The target is the nonstructural protein of Microvirus sp., or possibly one domain of it.

Target sequence: MKLKVFSIYDAKMGTYQQPFCAQTIGQATRLFDDLVNDQNTGPNKHPEDYTLFEIGSFEDEKGYFESMNTPHSLCLALELHRASKTQ

Starting nanobody, numbered sequentially along the chain: QVQLVESGGGLVQAGGSLRLSCAASGYTLGDLNVGWFRQAPGKEREGVAAMNVRSDYILYADSVKGRFTISRDKGKNTVYLQMDSLKPEDTATYYCAATEHLGARAPKVHWGQGTQVTVSS

Folding the sequences together gives this model.
């Protein structure tokens, strides 16, 4: 099976963070949403600086990665950033 | 260039409803991730609702779940925020934002001018 490979781009550092796998873009977006709304993270504190990208695939039976020709921008942290609580 | 214009704000009694509209010109919203934000005086701007077109992900702030509904009309190039069961705490300036994912690195956020929503007791 090919899993999709994602990374979070930090525009302030100019770097892609350590990649992770998920089966779908929706699963990756949910994980990113949780991170963006966790008070102790860069995406929470600086939501205009972090972007979720799809960067390739991982074949889990044969154990190899494939890169996309161009990383595909999916979601800016600001799009998911919400108030942490109400009264 | 993308230009966003909000409308539908106003004064309403608690328990009432409003529908905000965000009309886009210069670009098709169907290709953009779109959201609603709000800012009350003296408070930080906060995300209220958003749509992600690539993942079909729709989110709501906990404070508005079950009361607010984001939707779009692709034929009219417009995004809506239906606000039901309004509370005084919902009083704020409401902003539409659209995020254009340009190239590999540099998403561009387009903001509307804002529309005032005031909910009286």
């Amino acid at each position: 099976m090919k899993l999709k490979v994602f990374s979070i781009y930090d525009a302030k550092m100019g770097t892609y963070q350590q990649p992770f796998c998920a089966q779908t873009i929706g699963q990756a977006t949910r994980l990113f949403d949780d991170l963006v709304n966790d008070q102790n993270t860069g995406p929470n504190k600086h939501p205009e600086d972090y972007t979720l990208f799809e960067i390739g695939s991982f074949e889990d039976e044969k154990g190899y990665f494939e890169s996309m020709n161009t990383p595909h921008s999916l979601c800016l942290a600001l799009e998911l950033h919400r108030a942490s609580k109400t009264q | 260039q993308v230009q966003l214009v909000e409308s539908g704000g106003g004064l309403v009694q608690a328990g009432g409803s409003l529908r905000l509209s965000c009309a886009a010109s210069g670009y098709t919203l169907g290709d953009l991730n779109v959201g609603w934000f709000r800012q009350a005086p003296g408070k930080e701007r906060e995300g209220v609702a958003a749509m992600n077109v690539r993942s079909d992900y729709i989110l709501y702030a906990d404070s508005v779940k079950g009361r607010f509904t984001i939707s779009r009309d692709k034929g009219k190039n417009t995004v809506y925020l239906q606000m039901d069961s309004l509370k005084p705490e919902d009083t704020a300036t409401y902003y539409c934002a659209a995020t254009e994912h340009l190239g590999a690195r540099a998403p561009k956020v387009h903001w509307g001018q804002g529309t005032q929503v005031t909910v009286s007791s």

Every structure and outcome here is a computed prediction, and none rests on a binding measurement.

## Mutant 1: A50L

Each mutant is built on the best design so far, the incumbent, and compared with it. The first changes the nanobody's Ala50, in CDR2, which only grazes target Glu79. Modeled as A50L, the design appears to bind less well.

Leucine reaches target Glu79 and Leu80, but the nanobody's Tyr57 loses its packing against target Arg30, Asp33 and Leu80. The added bulk seems to cost a neighbor more than it gains.

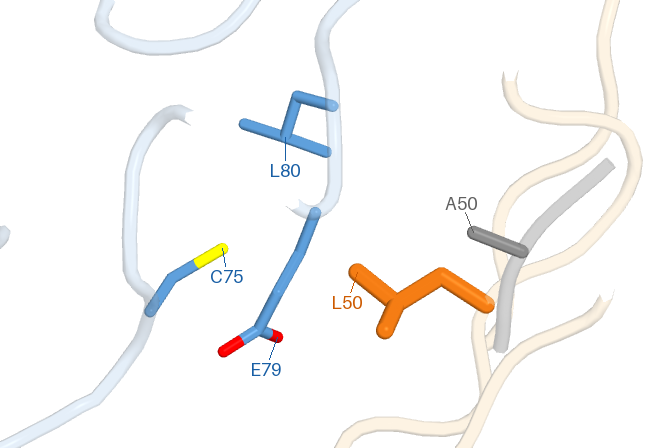
A50L beside target Cys75, Glu79 and Leu80, with the old side chain in gray, the new one in orange and target residues in blue. Each close-up shows one of several predicted models, with close polar atoms joined by dashes; the description keeps to bonds found in a majority of the models.

## Mutant 2: N52I/S55K/P107V

In CDR2, Asn52 hydrogen-bonds to the backbone of target Leu74, and Ser55 rests against target Ile25. In CDR3, Pro107 lies on target Thr51 and Leu76. Relative to the incumbent, N52I/S55K/P107V is predicted to bind far worse.

No reliable placement on the target emerges, and this mutant alone cannot say which substitution is responsible.

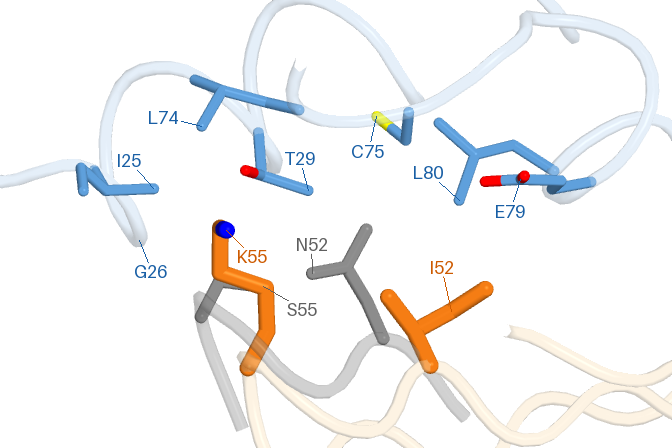
N52I and S55K near target Ile25, Thr29, Leu74 and Leu80.

## Mutant 3: R54F

Arg54, in CDR2, lies against target His72 and hydrogen-bonds to it. The R54F mutant is expected to bind much less tightly than the incumbent.

Its position on the target is uncertain. Phenylalanine is rigid and has no hydrogen-bonding side-chain group, so it may be a poor stand-in for a flexible, polar arginine here.

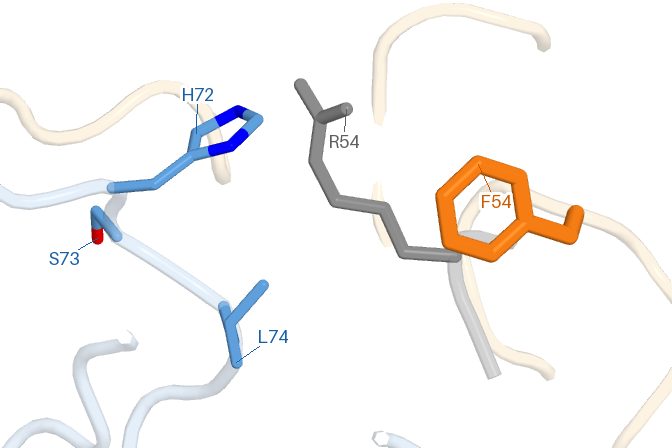
R54F laid onto the earlier design's pose, with target His72, Ser73 and Leu74.

## Mutant 4: S55M

This time Ser55, which touches Ile25 on a target helix, changes alone. The predicted takeaway for S55M is that binding deteriorates.

The complex has no dependable geometry. Methionine might seem a natural partner for isoleucine, but the site may lack room for a long side chain.

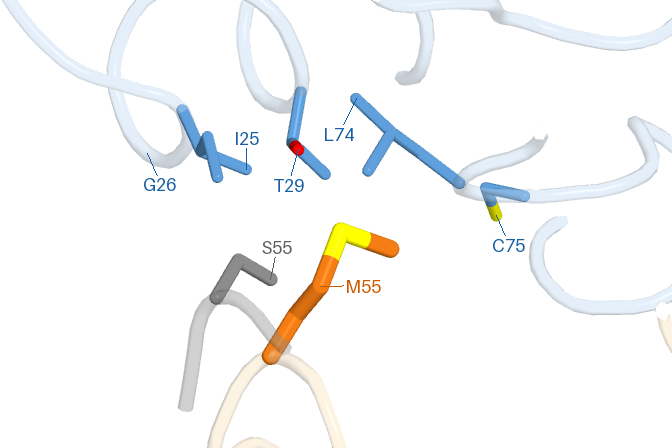
S55M with target Ile25, Gly26 and Thr29.

## Mutant 5: T99E

Thr99, in CDR3, nestles against target Leu76 and Glu79 and hydrogen-bonds to the glutamate. With T99E modeled, binding appears severely impaired.

The nanobody finds no convincing arrangement on the target. The substitution trades a compact hydrogen-bond donor for a longer, negatively charged side chain beside Glu79, so both size and repulsion could matter.

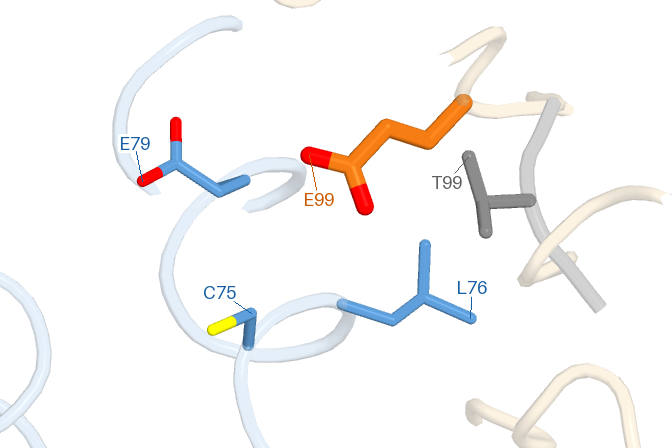
T99E with target Cys75, Leu76 and Glu79.

## Mutant 6: T99K

The same threonine, next to target Leu76 and Glu79, now becomes positively charged. Compared with the incumbent, T99K is predicted to bind far worse.

Again the placement is unreliable, even though lysine could in principle pair with Glu79. Since both charges fare badly, the likelier problem is fitting a long, charged side chain into a snug spot.

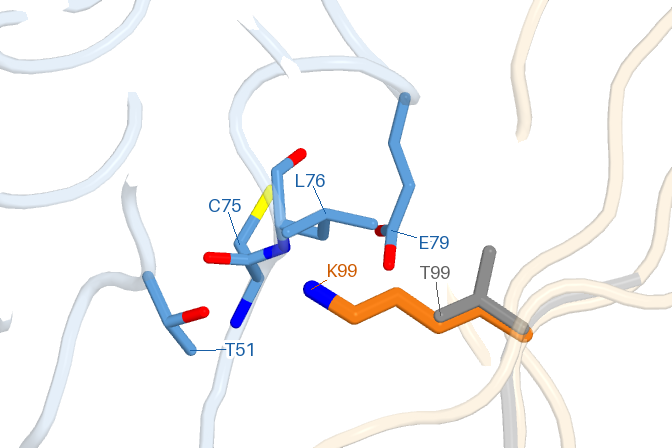
T99K laid onto the earlier design's pose, with target Thr51, Leu76 and Glu79.

## Mutant 7: A106P

Ala106 sits in CDR3 and has no consistent contact with the target. The A106P mutant is predicted to bind more tightly than the incumbent.

Proline meets target Ala11, and the nanobody's His101 gains contact with target Leu74. Because proline restricts the backbone, it may help hold CDR3 in a shape that suits the surface. A106P is carried forward.

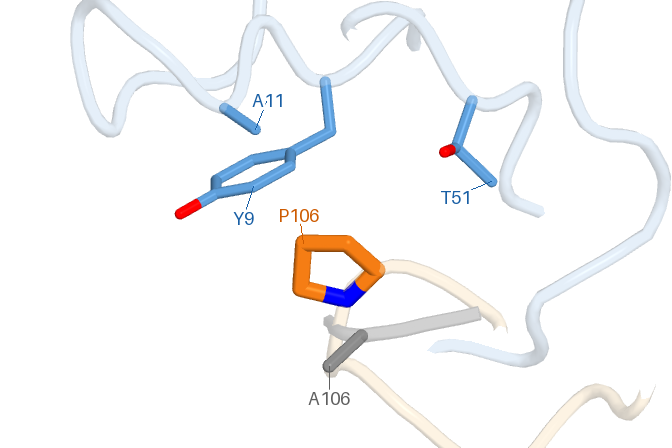
A106P with target Tyr9, Ala11 and Thr51.

## Mutant 8: Y57R

Tyr57, in CDR2, spreads across target Thr29, Arg30, Asp33 and Leu80, and hydrogen-bonds to Asp33. For Y57R, the prediction is that binding deteriorates sharply.

No trustworthy pose results. Arginine could complement Asp33, but it gives up the aromatic ring and brings positive charge near Arg30. This helical patch probably suits a broad ring with a polar tip.

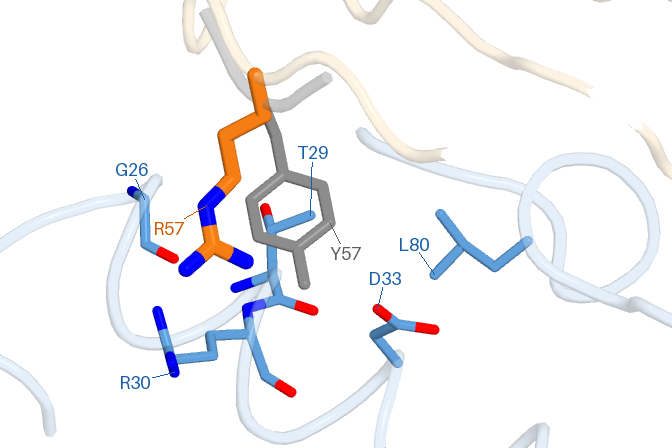
Y57R laid onto the earlier design's pose, with target Thr29, Arg30, Asp33 and Leu80.

## Mutant 9: S55G/T99S/A104L

Ser55 touches target Ile25, and Thr99 engages target Leu76 and Glu79. Ala104, in CDR3, brushes target Tyr16, Phe53, Thr70 and Pro71. Modeled together, S55G/T99S/A104L appears to weaken binding greatly.

The binding geometry is unresolved. Glycine could loosen CDR2, serine lacks threonine's methyl group, and leucine could crowd its surroundings, but these effects cannot be separated.

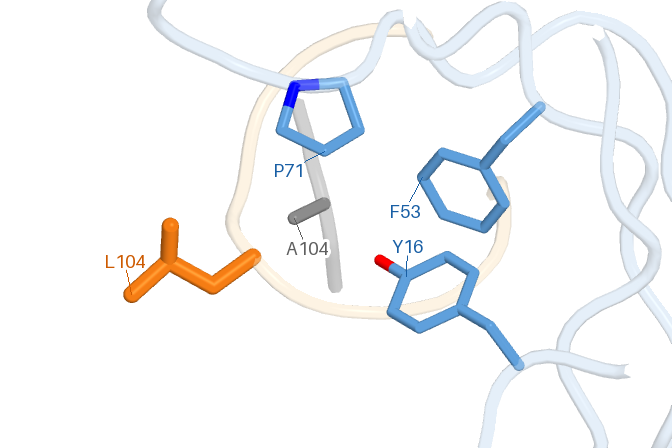
A104L laid onto the earlier design's pose, with target Tyr16, Phe53 and Pro71.

## Mutant 10: N33I/N52I/R54T

The nanobody's Asn33, in CDR1, hydrogen-bonds to target Glu79 and to the backbone of target Leu74. Asn52 bonds to that backbone too, and Arg54 to target His72. Relative to the incumbent, N33I/N52I/R54T is predicted to bind worse.

Ile52 settles against target Glu79 and Leu80, and Thr54 hydrogen-bonds to the Leu74 backbone, but Ile33 makes no lasting contact. In the framework, Gly47 loses its backbone bond to target His81, and Ala61 leaves target Arg82. Losing Asn33's hydrogen bonds is a plausible cause, though it is not isolated.

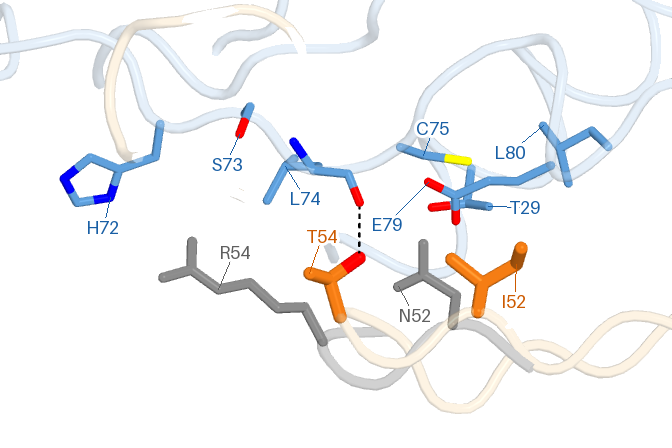
N52I and R54T with target His72, Leu74, Glu79 and Leu80.

## Mutant 11: A50K

Ala50, just within reach of target Glu79, now becomes lysine. The A50K mutant is expected to bind much more weakly than the incumbent.

Despite the nearby acid, the model yields no credible placement. Taken with A50L, this suggests that the position has little room for a larger side chain, charged or not.

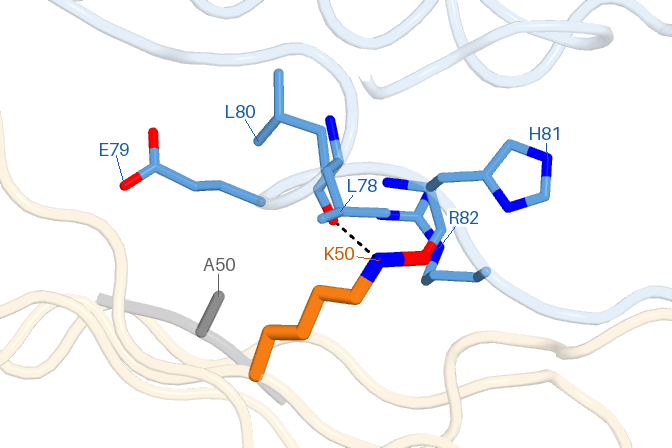
A50K with target Leu78, Glu79 and Leu80.

## Mutant 12: N52I

Asn52, with its hydrogen bond to the backbone of target Leu74, is replaced on its own. Here's the computed takeaway for N52I: binding improves.

Isoleucine gives up that bond and fits against target Cys75, Glu79 and Leu80. The nanobody's Ser55 shifts from target Ile25 to hydrogen-bond with target Thr29, while His101 loses touch with Leu74. Nonpolar packing appears to be worth more here than the original bond, which points to the accompanying substitutions as the trouble in mutants 2 and 10. N52I joins A106P in the incumbent.

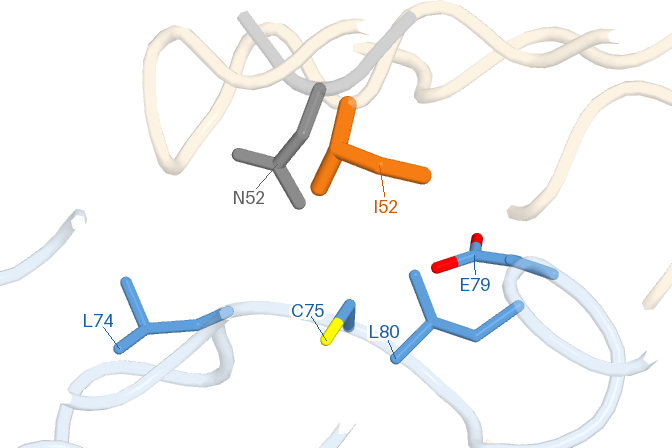
N52I with target Leu74, Cys75, Glu79 and Leu80.

## Mutant 13: Y57N

Tyr57 still covers target Thr29, Arg30, Asp33 and Leu80, with its hydrogen bond to Asp33. As modeled, Y57N appears to impair binding.

Asparagine reaches only Thr29. The nanobody's Ser55 loses its bond to that threonine and returns to target Ile25, and Leu59 parts from target Arg82. As with arginine, polarity alone does not seem to replace the ring's coverage.

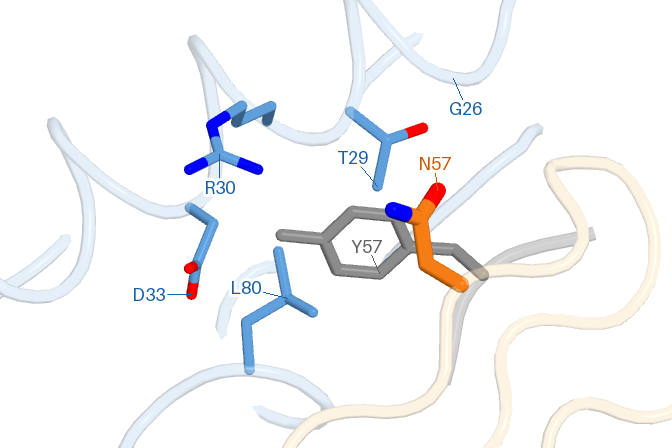
Y57N with target Thr29, Arg30, Asp33 and Leu80.

## Mutant 14: H101P

His101, in CDR3, hydrogen-bonds to target Ser73 and Glu79 and lies against Ser73, Cys75 and Leu76. Relative to the incumbent, H101P is predicted to bind about the same.

Proline only skims target Ser73 and Leu74, but neighboring Leu102 now meets target His72 and forms a backbone-to-backbone hydrogen bond with Ser73. The nanobody's Tyr60 also gains a backbone bond to target Arg82. Meanwhile, Arg54 loses the contacts it has with Ser73 and Leu74 in the incumbent, and Thr99 leaves Leu76. Gains and losses seem to cancel, and the incumbent stays.

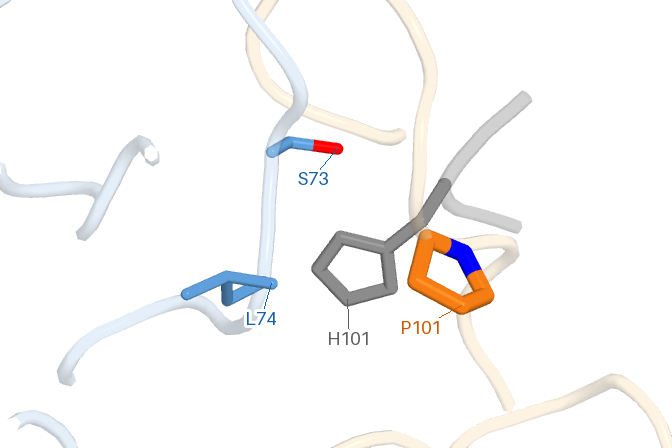
H101P with target Ser73 and Leu74, the old binder laid onto the new pose.

## Mutant 15: I52K

Ile52 is tucked against target Cys75, Glu79 and Leu80. The I52K mutant is expected to bind far less tightly than the incumbent.

Lysine holds no stable contact. The nanobody's Ser55 lets go of target Thr29, and Arg54 loses its bond to the backbone of target Ser73, although Gly103 gains one there. This pocket apparently prefers a branched, nonpolar side chain to a charged one, even with Glu79 alongside.

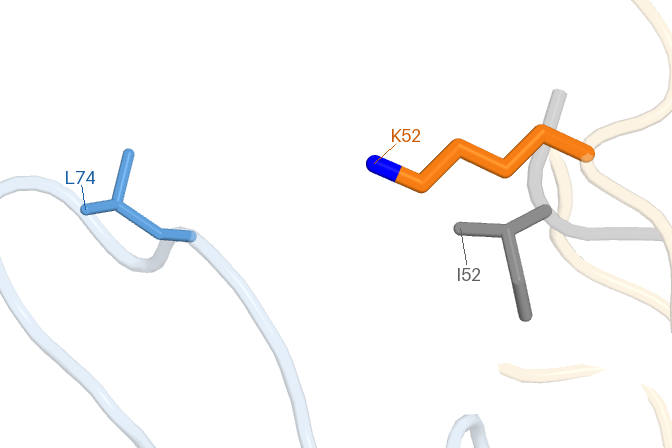
I52K near target Leu74, the old binder laid onto the new pose.

## Mutant 16: S55R

In the incumbent, Ser55 touches and hydrogen-bonds to target Thr29. The expected result of S55R is that binding deteriorates.

Arginine finds no regular partner, and neighboring Arg54 loses target Ser73 and Leu74. A new contact between framework Asp62 and target Lys85 does not make up for this. Together with S55M, the result suggests that a small polar residue fits best against this helix.

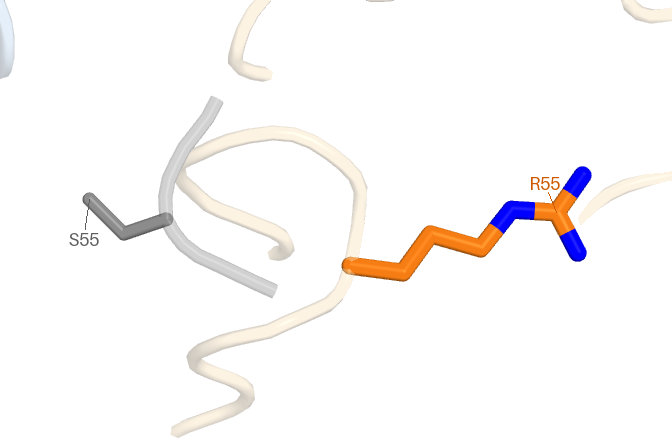
S55R, the old binder laid onto the new pose, with no target residue close enough to draw.

## Mutant 17: P107L

Pro107 rests on Thr51 and Leu76, both in target strands. When P107L is modeled, binding appears to suffer badly.

Leucine keeps both partners, so its own contacts do not explain the drop. Elsewhere in CDR3, His101 loses target Leu76 and its hydrogen bond to Glu79, and Arg105 loses a hydrogen bond to target Tyr16. Proline probably matters for the shape it gives the loop.

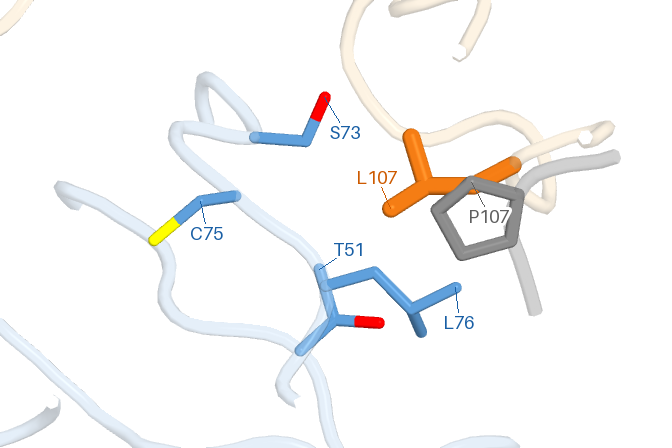
P107L with target Thr51, Ser73, Cys75 and Leu76.

## Mutant 18: N33K/L59W/T99Y

Asn33 hydrogen-bonds to target Glu79 and the Leu74 backbone. Leu59, in CDR2, lies on target Leu80 and Arg82, and Thr99 touches target Leu76 and bonds to Glu79. Compared with the incumbent, N33K/L59W/T99Y is predicted to bind far worse.

Trp59 keeps leucine's partners and adds a hydrogen bond to the Glu79 backbone. However, Lys33 merely grazes Glu79, and Tyr99 leans on target Leu78 and Glu79 without a hydrogen bond. The nanobody's His101 also loses packing against target Ser73 and Cys75, and Arg105 against target Tyr9. Disrupted bonding around Glu79 is a reasonable suspect, but no single substitution can be blamed.

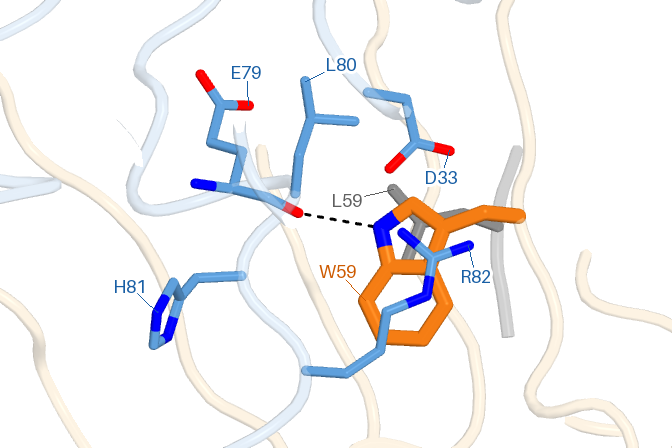
L59W with target Asp33, Glu79, Leu80 and Arg82.

## Mutant 19: L29I/E100L/H101P

Neither the nanobody's Leu29, in CDR1, nor its Glu100, in CDR3, touches the target consistently. His101 engages target Ser73, Cys75, Leu76 and Glu79. The L29I/E100L/H101P mutant is expected to bind more tightly than the incumbent.

Ile29 stays clear of the interface, Leu100 brushes target Ser73, and Pro101 sits against target Leu74. As in mutant 14, Leu102 gains target His72 and a backbone bond to Ser73, while Arg54 loses Ser73 and Leu74, and Thr99 loses Leu76. Framework Asp62 also reaches target Lys85.

Since H101P alone makes little predicted difference, the gain seems to need L29I, E100L or both. Their sparse contacts do not explain it, though an effect on loop shape is possible. All three substitutions are kept.

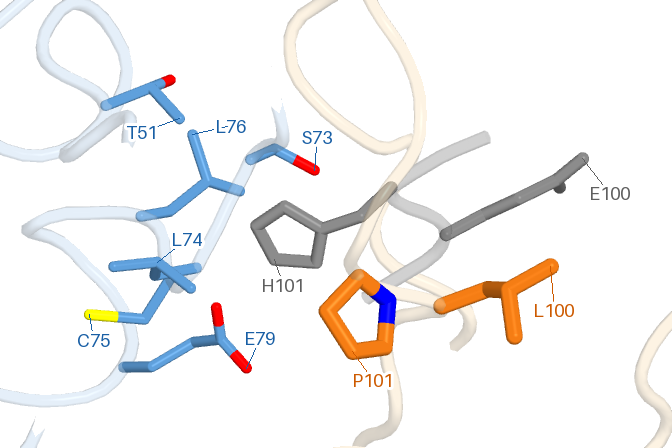
H101P and E100L with target Ser73, Leu74, Leu76 and Glu79.

## What the target wants

The best design overall carries L29I/N52I/E100L/H101P/A106P. It has a confidently modeled interface and is predicted to bind far better than the starting nanobody.

Final sequence: QVQLVESGGGLVQAGGSLRLSCAASGYTIGDLNVGWFRQAPGKEREGVAAMIVRSDYILYADSVKGRFTISRDKGKNTVYLQMDSLKPEDTATYYCAATLPLGARPPKVHWGQGTQVTVSS

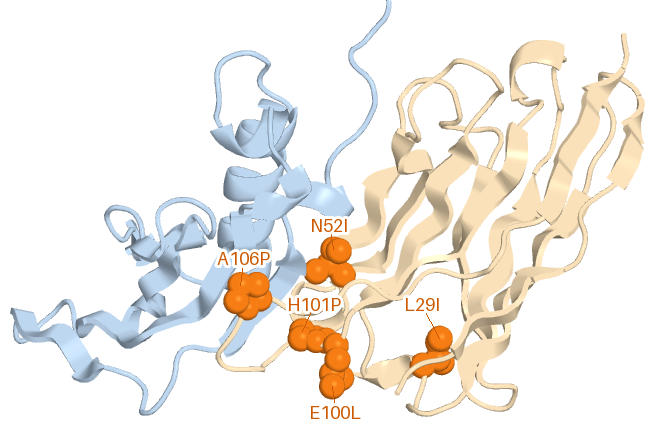
The final complex, with the target in pale blue, the binder in pale orange and the side chains that differ from the start as orange spheres.

The predictions favor compact, neutral hydrogen-bond donors around target Glu79. The nanobody's Asn33 and Thr99 fill that role, with Asn33 also holding the backbone of target Leu74. Every mutant that changes either is predicted to bind worse, although Asn33 is never changed alone.

In CDR2, they favor a small residue at 50, a branched nonpolar one at 52 against target Cys75 and Leu80, and serine at 55 for target Thr29. Position 57 is best served by tyrosine, which spans target Thr29, Arg30, Asp33 and Leu80. Beside it, Leu59 covers target Leu80 and Arg82, and in the framework Asp62 forms a salt bridge with target Lys85.

In CDR3, shape seems to count as much as side-chain chemistry. Pro106 ends up against target Tyr9, Thr51 and Phe53, and Pro107 against Leu76. With proline at 101, the backbones of Leu102 and Gly103 hydrogen-bond to target Ser73.

The predictions argue against added bulk at nanobody positions 50 and 55, phenylalanine at 54, and giving up the ring at 57 or the proline at 107. They also discourage chasing the target's acidic residues with positive charge: lysine at 50, 52 or 99 and arginine at 57 each bring a large drop in predicted binding.